Side-chain replacements in a nanobody against a Streptomyces family I36 peptidase inhibitor

The surface covered by this nanobody consists of several strands and adjoining loops of its target, a peptidase inhibitor family I36 protein from an unclassified Streptomyces. It mixes valines and aromatic residues with serines, arginines and a glutamate.

Target sequence: MRRSVLKARITRSAGVALAAGVIGMGVMTTPAQAAAGSCYRDSICVWSKENFKGRYGRVEAQARHCTSSRSVGARSINNNTRFMLNMYSKTNCKGRVFSLNWGTKMKDGFPFPVKSFKTM

Starting nanobody: EVQLVESGGGLVQPGGSLRLSCAASGFTSSNAYMAWFRQAPGKEREGVSGISTRSGSTYYADSVKGRFTISSDNAKNTVYLQMNSLRPEDTAVYYCARADSSLFFFDVPEDYDYWGKGTLVTVSS

Predicted starting complex, target first:
């Protein structure tokens, strides 16, 4: 019987998930297609590239909660929640910040790759 | 200190099922982000599924949606991966990973703090 603690970070996989086909901007689309940047109700959806492309992530809304990505930043986002988001340049909601209002999305123009965000 | 121990791997025929377990110890909180990754020979390690043990939200790679189910039993500090309708391309070493923070990309290996040693799953006739 062998236990091990593997406390390591390995190189990020290039297996980028395509966000197309996810529905959830508060506007329902048909099951066969989803609009770019679609995001489930009460969710924050993020993409690693501009224009809702690249690696996809979805976070269910919780008030005043910080969520991070340590190595891959977000460059587009859909805030389909009732919360304002503060979006940060560093993990753990540190560094430079800008805000995105509730119910809005931002396909590009980030002043930095977003490494964390906090619901307000 | 955190320990992750995978079990449940083995040889199974195409169309069969396996259930992987990841027993975690050394934690005092159920607030974790847990994931399964896999690596086949000659391939990059890829994310399979993830779960927030705080919210119960689950995430899946497109290649396994509808066939694999991730779940957690917080009382046992154990995360499971039920693998149904297995295919030869599912053959890989499966690794359990844990982050002590909320993550917005489940499939980024660099974001996980702790890793198990892996359990081999072979799907073959």

All structures and effects on binding are computed rather than measured. Numbering is sequential along each chain and follows no antibody scheme. At the start, CDR2 meets target R58, E60, Q62 and H65, while CDR3 covers the area around target V46, R55 and R70. Each mutant is made from, and compared with, the best design so far, called the template.

The first mutant combines F106P and V108I in CDR3. F106 has no steady target contact, and V108 rests against target R55 and V72. The pair favorably shifts predicted binding and is carried forward. I108 keeps the same partners, P106 makes no steady contact, and a shifted pose costs CDR2 its hydrogen bonds to target R58 and E60. Isoleucine may fill its site better, but neither replacement can be credited alone.

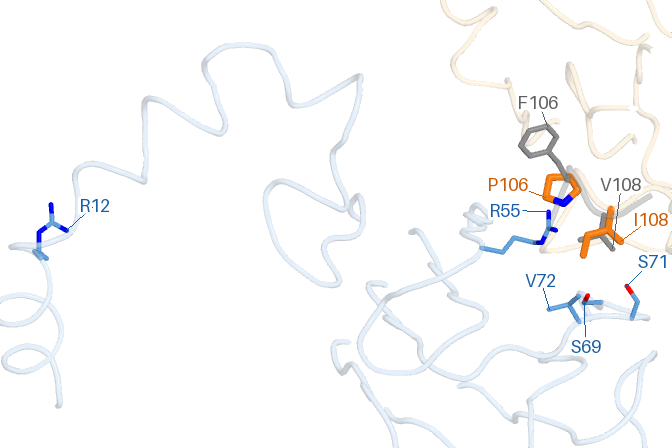
V108I and F106P beside target R55, S71 and V72, with old side chains gray, new ones orange and target residues blue. In every panel, a dashed line is a polar contact in that particular model; the description keeps to bonds found in a majority of the models.

Y112F removes a hydroxyl from a CDR3 residue with no lasting target contact. The mutant is predicted to be strongly affinity-lowering. No reliable pose emerges, and the contacts do not explain the loss.

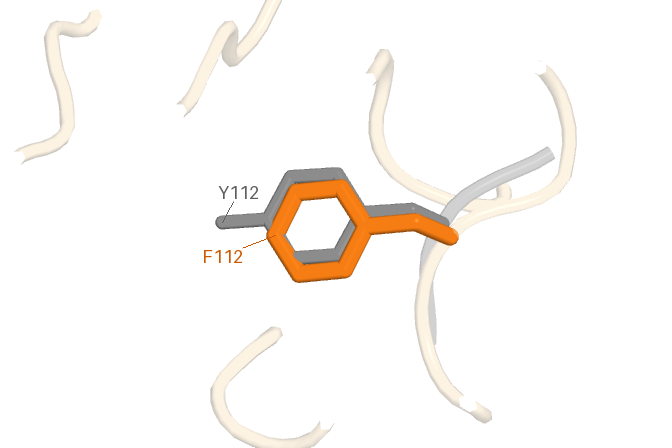
Y112F laid onto the template's pose, with no target residue near enough to draw.

F104I replaces a CDR3 ring lying against target V46, T67, S68, S69, A74, K115 and F117. With it in place, modelled binding is far weaker. The pose shifts, and isoleucine keeps the backbone hydrogen bond with target S68 but loses A74 and K115, suggesting that it is too small to span the site.

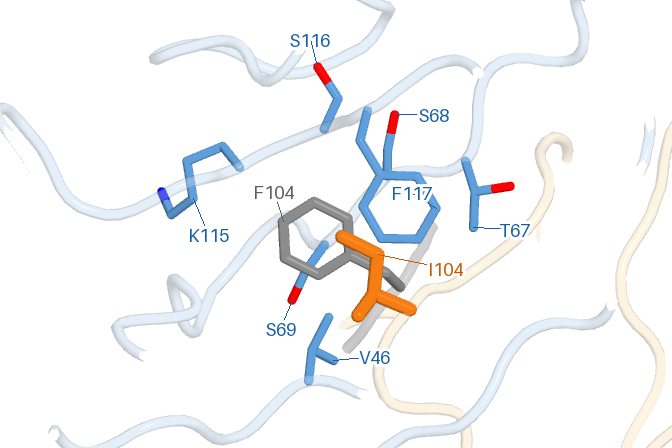
F104I among target V46, T67, S68, K115 and F117.

S101G and F104P together replace that ring and a CDR3 serine hydrogen-bonded to target R70. The model says they greatly weaken the interface. Glycine makes no steady contact, and proline loses target V46, A74 and K115. Backbone bonds from binder positions 102 and 104 to target S68 also disappear, perhaps partly because proline has no amide hydrogen to donate.

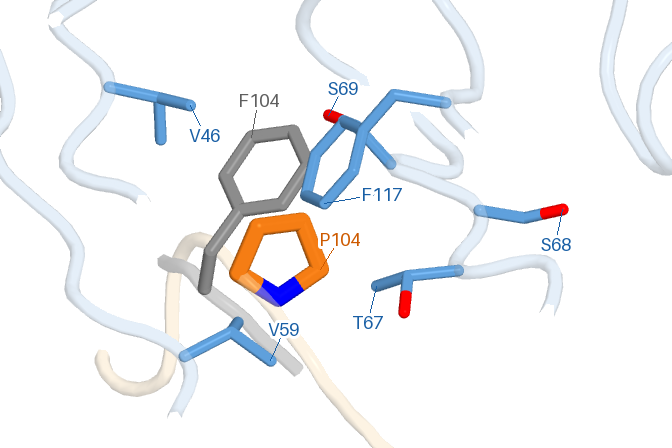
F104P near target V46, S68 and F117, with the template laid onto the new pose.

I108E puts an acid where isoleucine contacts target R55 and V72. Calculations indicate that it strongly disfavors complex formation. No dependable pose is found. Despite the nearby arginine, this site probably needs nonpolar surface.

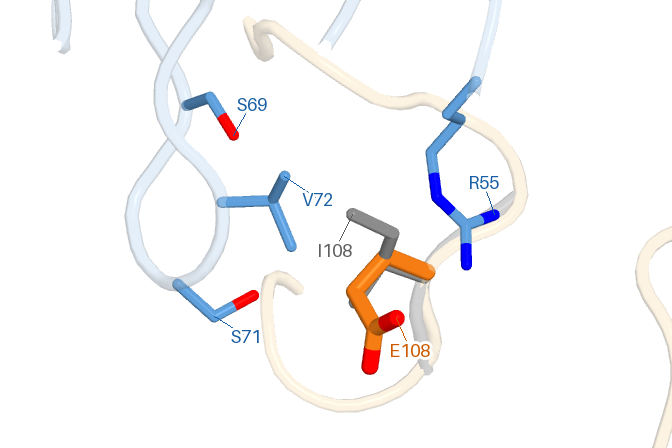
I108E laid onto the template's pose, near target R55 and V72.

S57R lengthens a CDR2 residue that sits against target E60. As a result, predicted affinity is lost. Arginine forms a salt bridge with E60 but approaches the like charge of target R58, and binder S102 loses hydrogen bonds as the pose shifts. These costs may outweigh the new bridge.

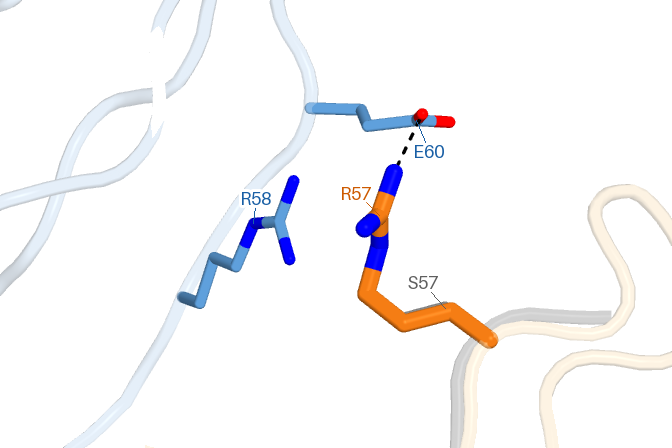
S57R beside target R58 and E60, with the template laid onto the new pose.

S55N and F104N change a CDR2 serine that grazes target Q62 and the ring that contacts target V46 and F117. Placed in the template, they shift predicted binding very unfavorably. The complex has no trustworthy pose. A small polar amide plausibly suits the ring's site poorly, although S55N may contribute.

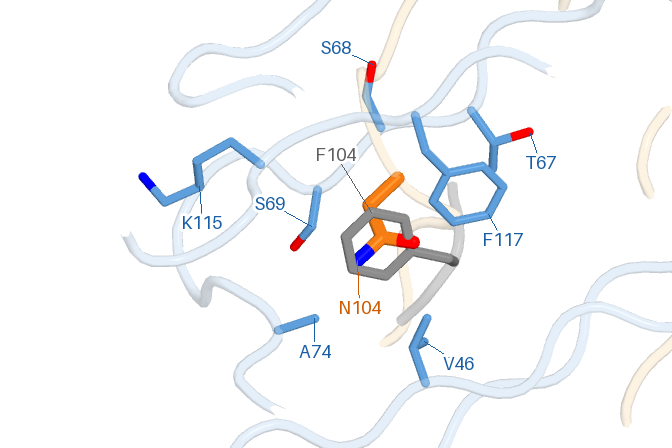
F104N laid onto the template's pose, among target V46, A74, K115 and F117.

L103I moves the branch point of a CDR3 side chain that only brushes target V59, T67 and S68. The mutant is computed to be affinity-enhancing and becomes the template. Isoleucine's own contacts remain marginal, but the pose shifts. Binder S55 and S102 gain hydrogen bonds to target E60 and T67, respectively, and F104 reaches target V114, while S102 loses its backbone bond to target S68. The benefit therefore seems indirect.

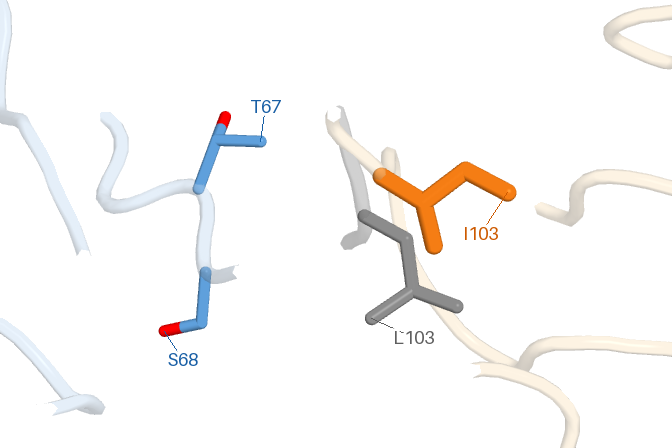
L103I beside target T67 and S68.

F105L replaces the CDR3 ring that meets target V46, W47, S48, R55, Y56 and V72. With leucine in place, expected binding is weaker than for the template. It picks up target G73 but loses W47 and S48, so the ring's greater reach probably matters.

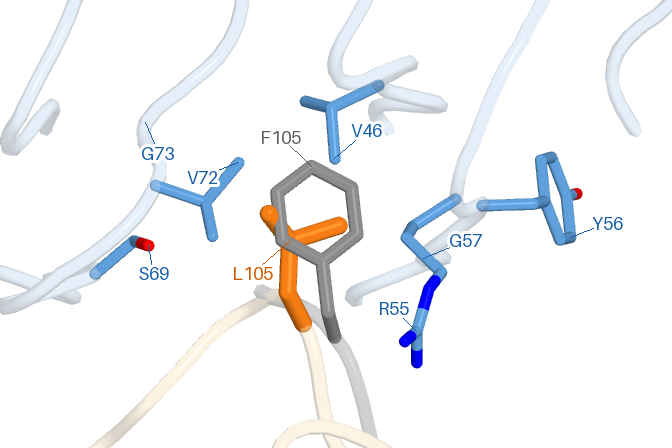
F105L among target V46, R55, Y56, V72 and G73.

I108D substitutes a short acid for the isoleucine lying on target R55 and V72. In the model, it greatly weakens the interface. Aspartate retains R55 and hydrogen-bonds to target S71, but both it and binder F105 lose V72. As with glutamate, charge appears a poor substitute for nonpolar packing.

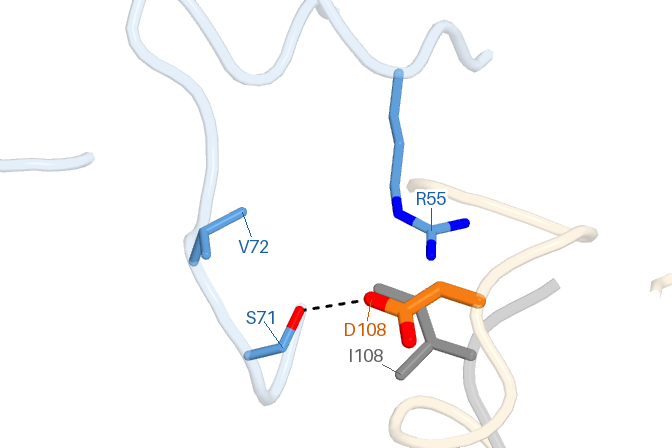
I108D beside target R55, S71 and V72.

R54K and I103V alter two lightly engaged residues, R54 near target E60, A61 and Q62, and I103 near target V59, T67 and S68. Calculations indicate that the pair strongly disfavors complex formation. Lysine skims only Q62, valine keeps the same faint contacts, and binder S102 loses its hydrogen bond to target T67. These small changes neither explain so large a loss nor single out one replacement.

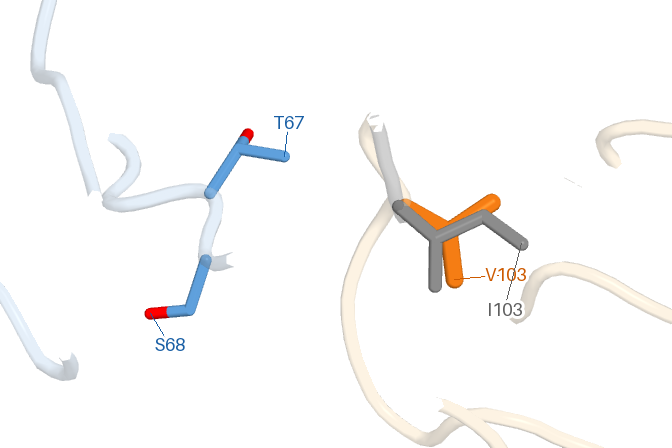
I103V beside target T67 and S68.

F104L and F105P replace both neighboring rings, which share target V46 and extend toward target F117 and W47, respectively. As a result, much predicted affinity is lost. No pose can be assigned with confidence. Lost aromatic surface is a likely cause, and proline may also distort the loop.

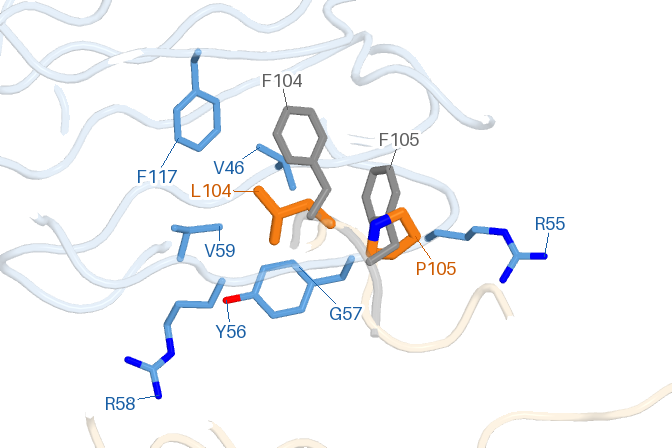
F104L and F105P laid onto the template's pose, near target V46, Y56 and F117.

D111M replaces a CDR3 aspartate that hydrogen-bonds to the backbone of target R70. In the template, it shifts computed binding very unfavorably. Methionine lies against target S69 and bonds to R70 through its own backbone, while binder S102 loses its bond to target T67. The carboxylate probably anchors the loop in a way methionine cannot.

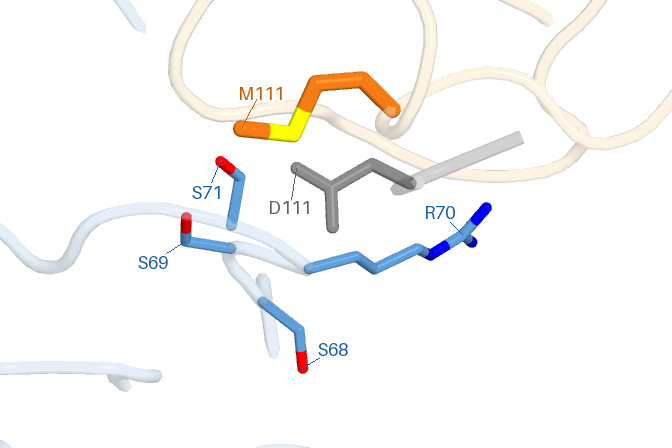
D111M beside target S68, S69, R70 and S71.

N31R and I108L change a CDR1 residue at the edge of target Q62 and the isoleucine against target R55 and V72. The mutant is predicted to be affinity-preserving, and the template stays unchanged. Both new residues keep their predecessors' contacts, and binder R54 gains a salt bridge with target E60. Leucine seems an acceptable nonpolar substitute, although opposing effects could cancel.

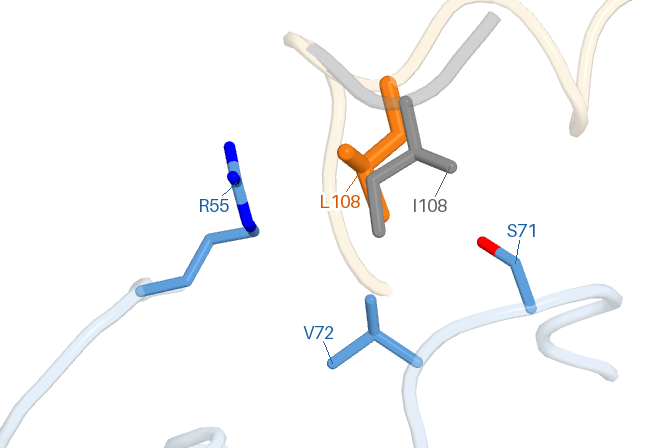
I108L beside target R55, S71 and V72.

D113E adds a methylene to the CDR3 acid that forms a salt bridge with target R70. With it in place, modelled binding is far weaker. The pose shifts and glutamate scarcely meets R70, suggesting that the bridge depends on length as well as charge.

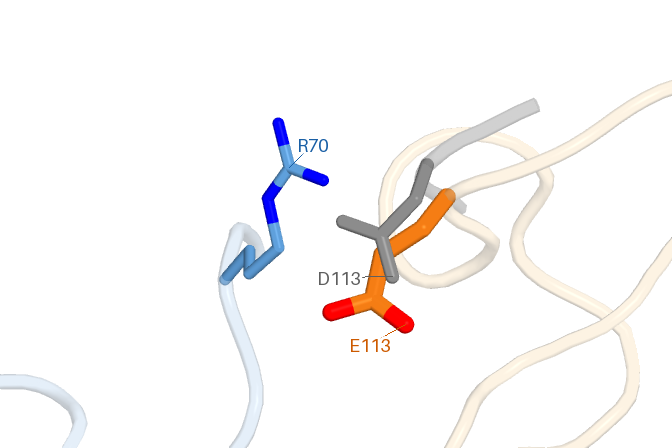
D113E beside target R70.

S55R replaces a CDR2 serine that hydrogen-bonds to target E60. The model says it strengthens the interface, and it is kept. The new arginine lies against E60 and bonds to it through the binder backbone. Binder S52 gains a hydrogen bond to E60, while binder R54 gains a salt bridge to it and a bond to the backbone of target A61. The gain may thus come from CDR2 settling around the acid.

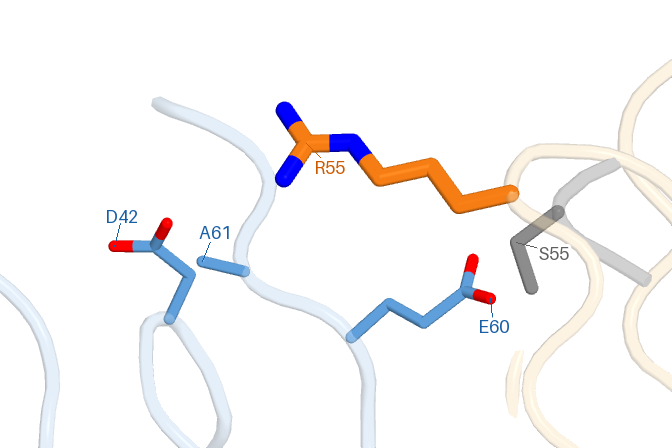
S55R near target D42, E60 and A61.

The best design carries S55R, L103I, F106P and V108I, and is predicted to bind far better than the starting nanobody, in a confidently modelled pose.

Final sequence: EVQLVESGGGLVQPGGSLRLSCAASGFTSSNAYMAWFRQAPGKEREGVSGISTRRGSTYYADSVKGRFTISSDNAKNTVYLQMNSLRPEDTAVYYCARADSSIFFPDIPEDYDYWGKGTLVTVSS

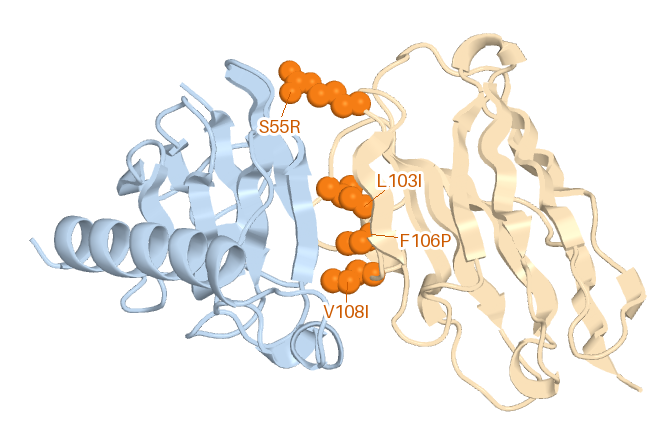
The final complex, with the target pale blue, the binder pale orange and side chains that differ from the start as orange spheres.

Against this target, the predictions favor a nonpolar CDR3 center with polar contacts on either side. The center calls for phenylalanine at binder positions 104 and 105, around target V46, and an aliphatic residue such as isoleucine at 108, against target R55 and V72. Isoleucine is preferred to leucine at binder position 103. On one side, binder D111 and D113 hold target R70, and binder Y112 is best retained despite lacking steady contact. On the other, binder S52, R54, R55 and S57 gather around target E60. The predictions disfavor shrinking either central ring, placing an acid at 108, removing the carboxylate at 111, lengthening it at 113, or putting arginine at 57 beside target R58.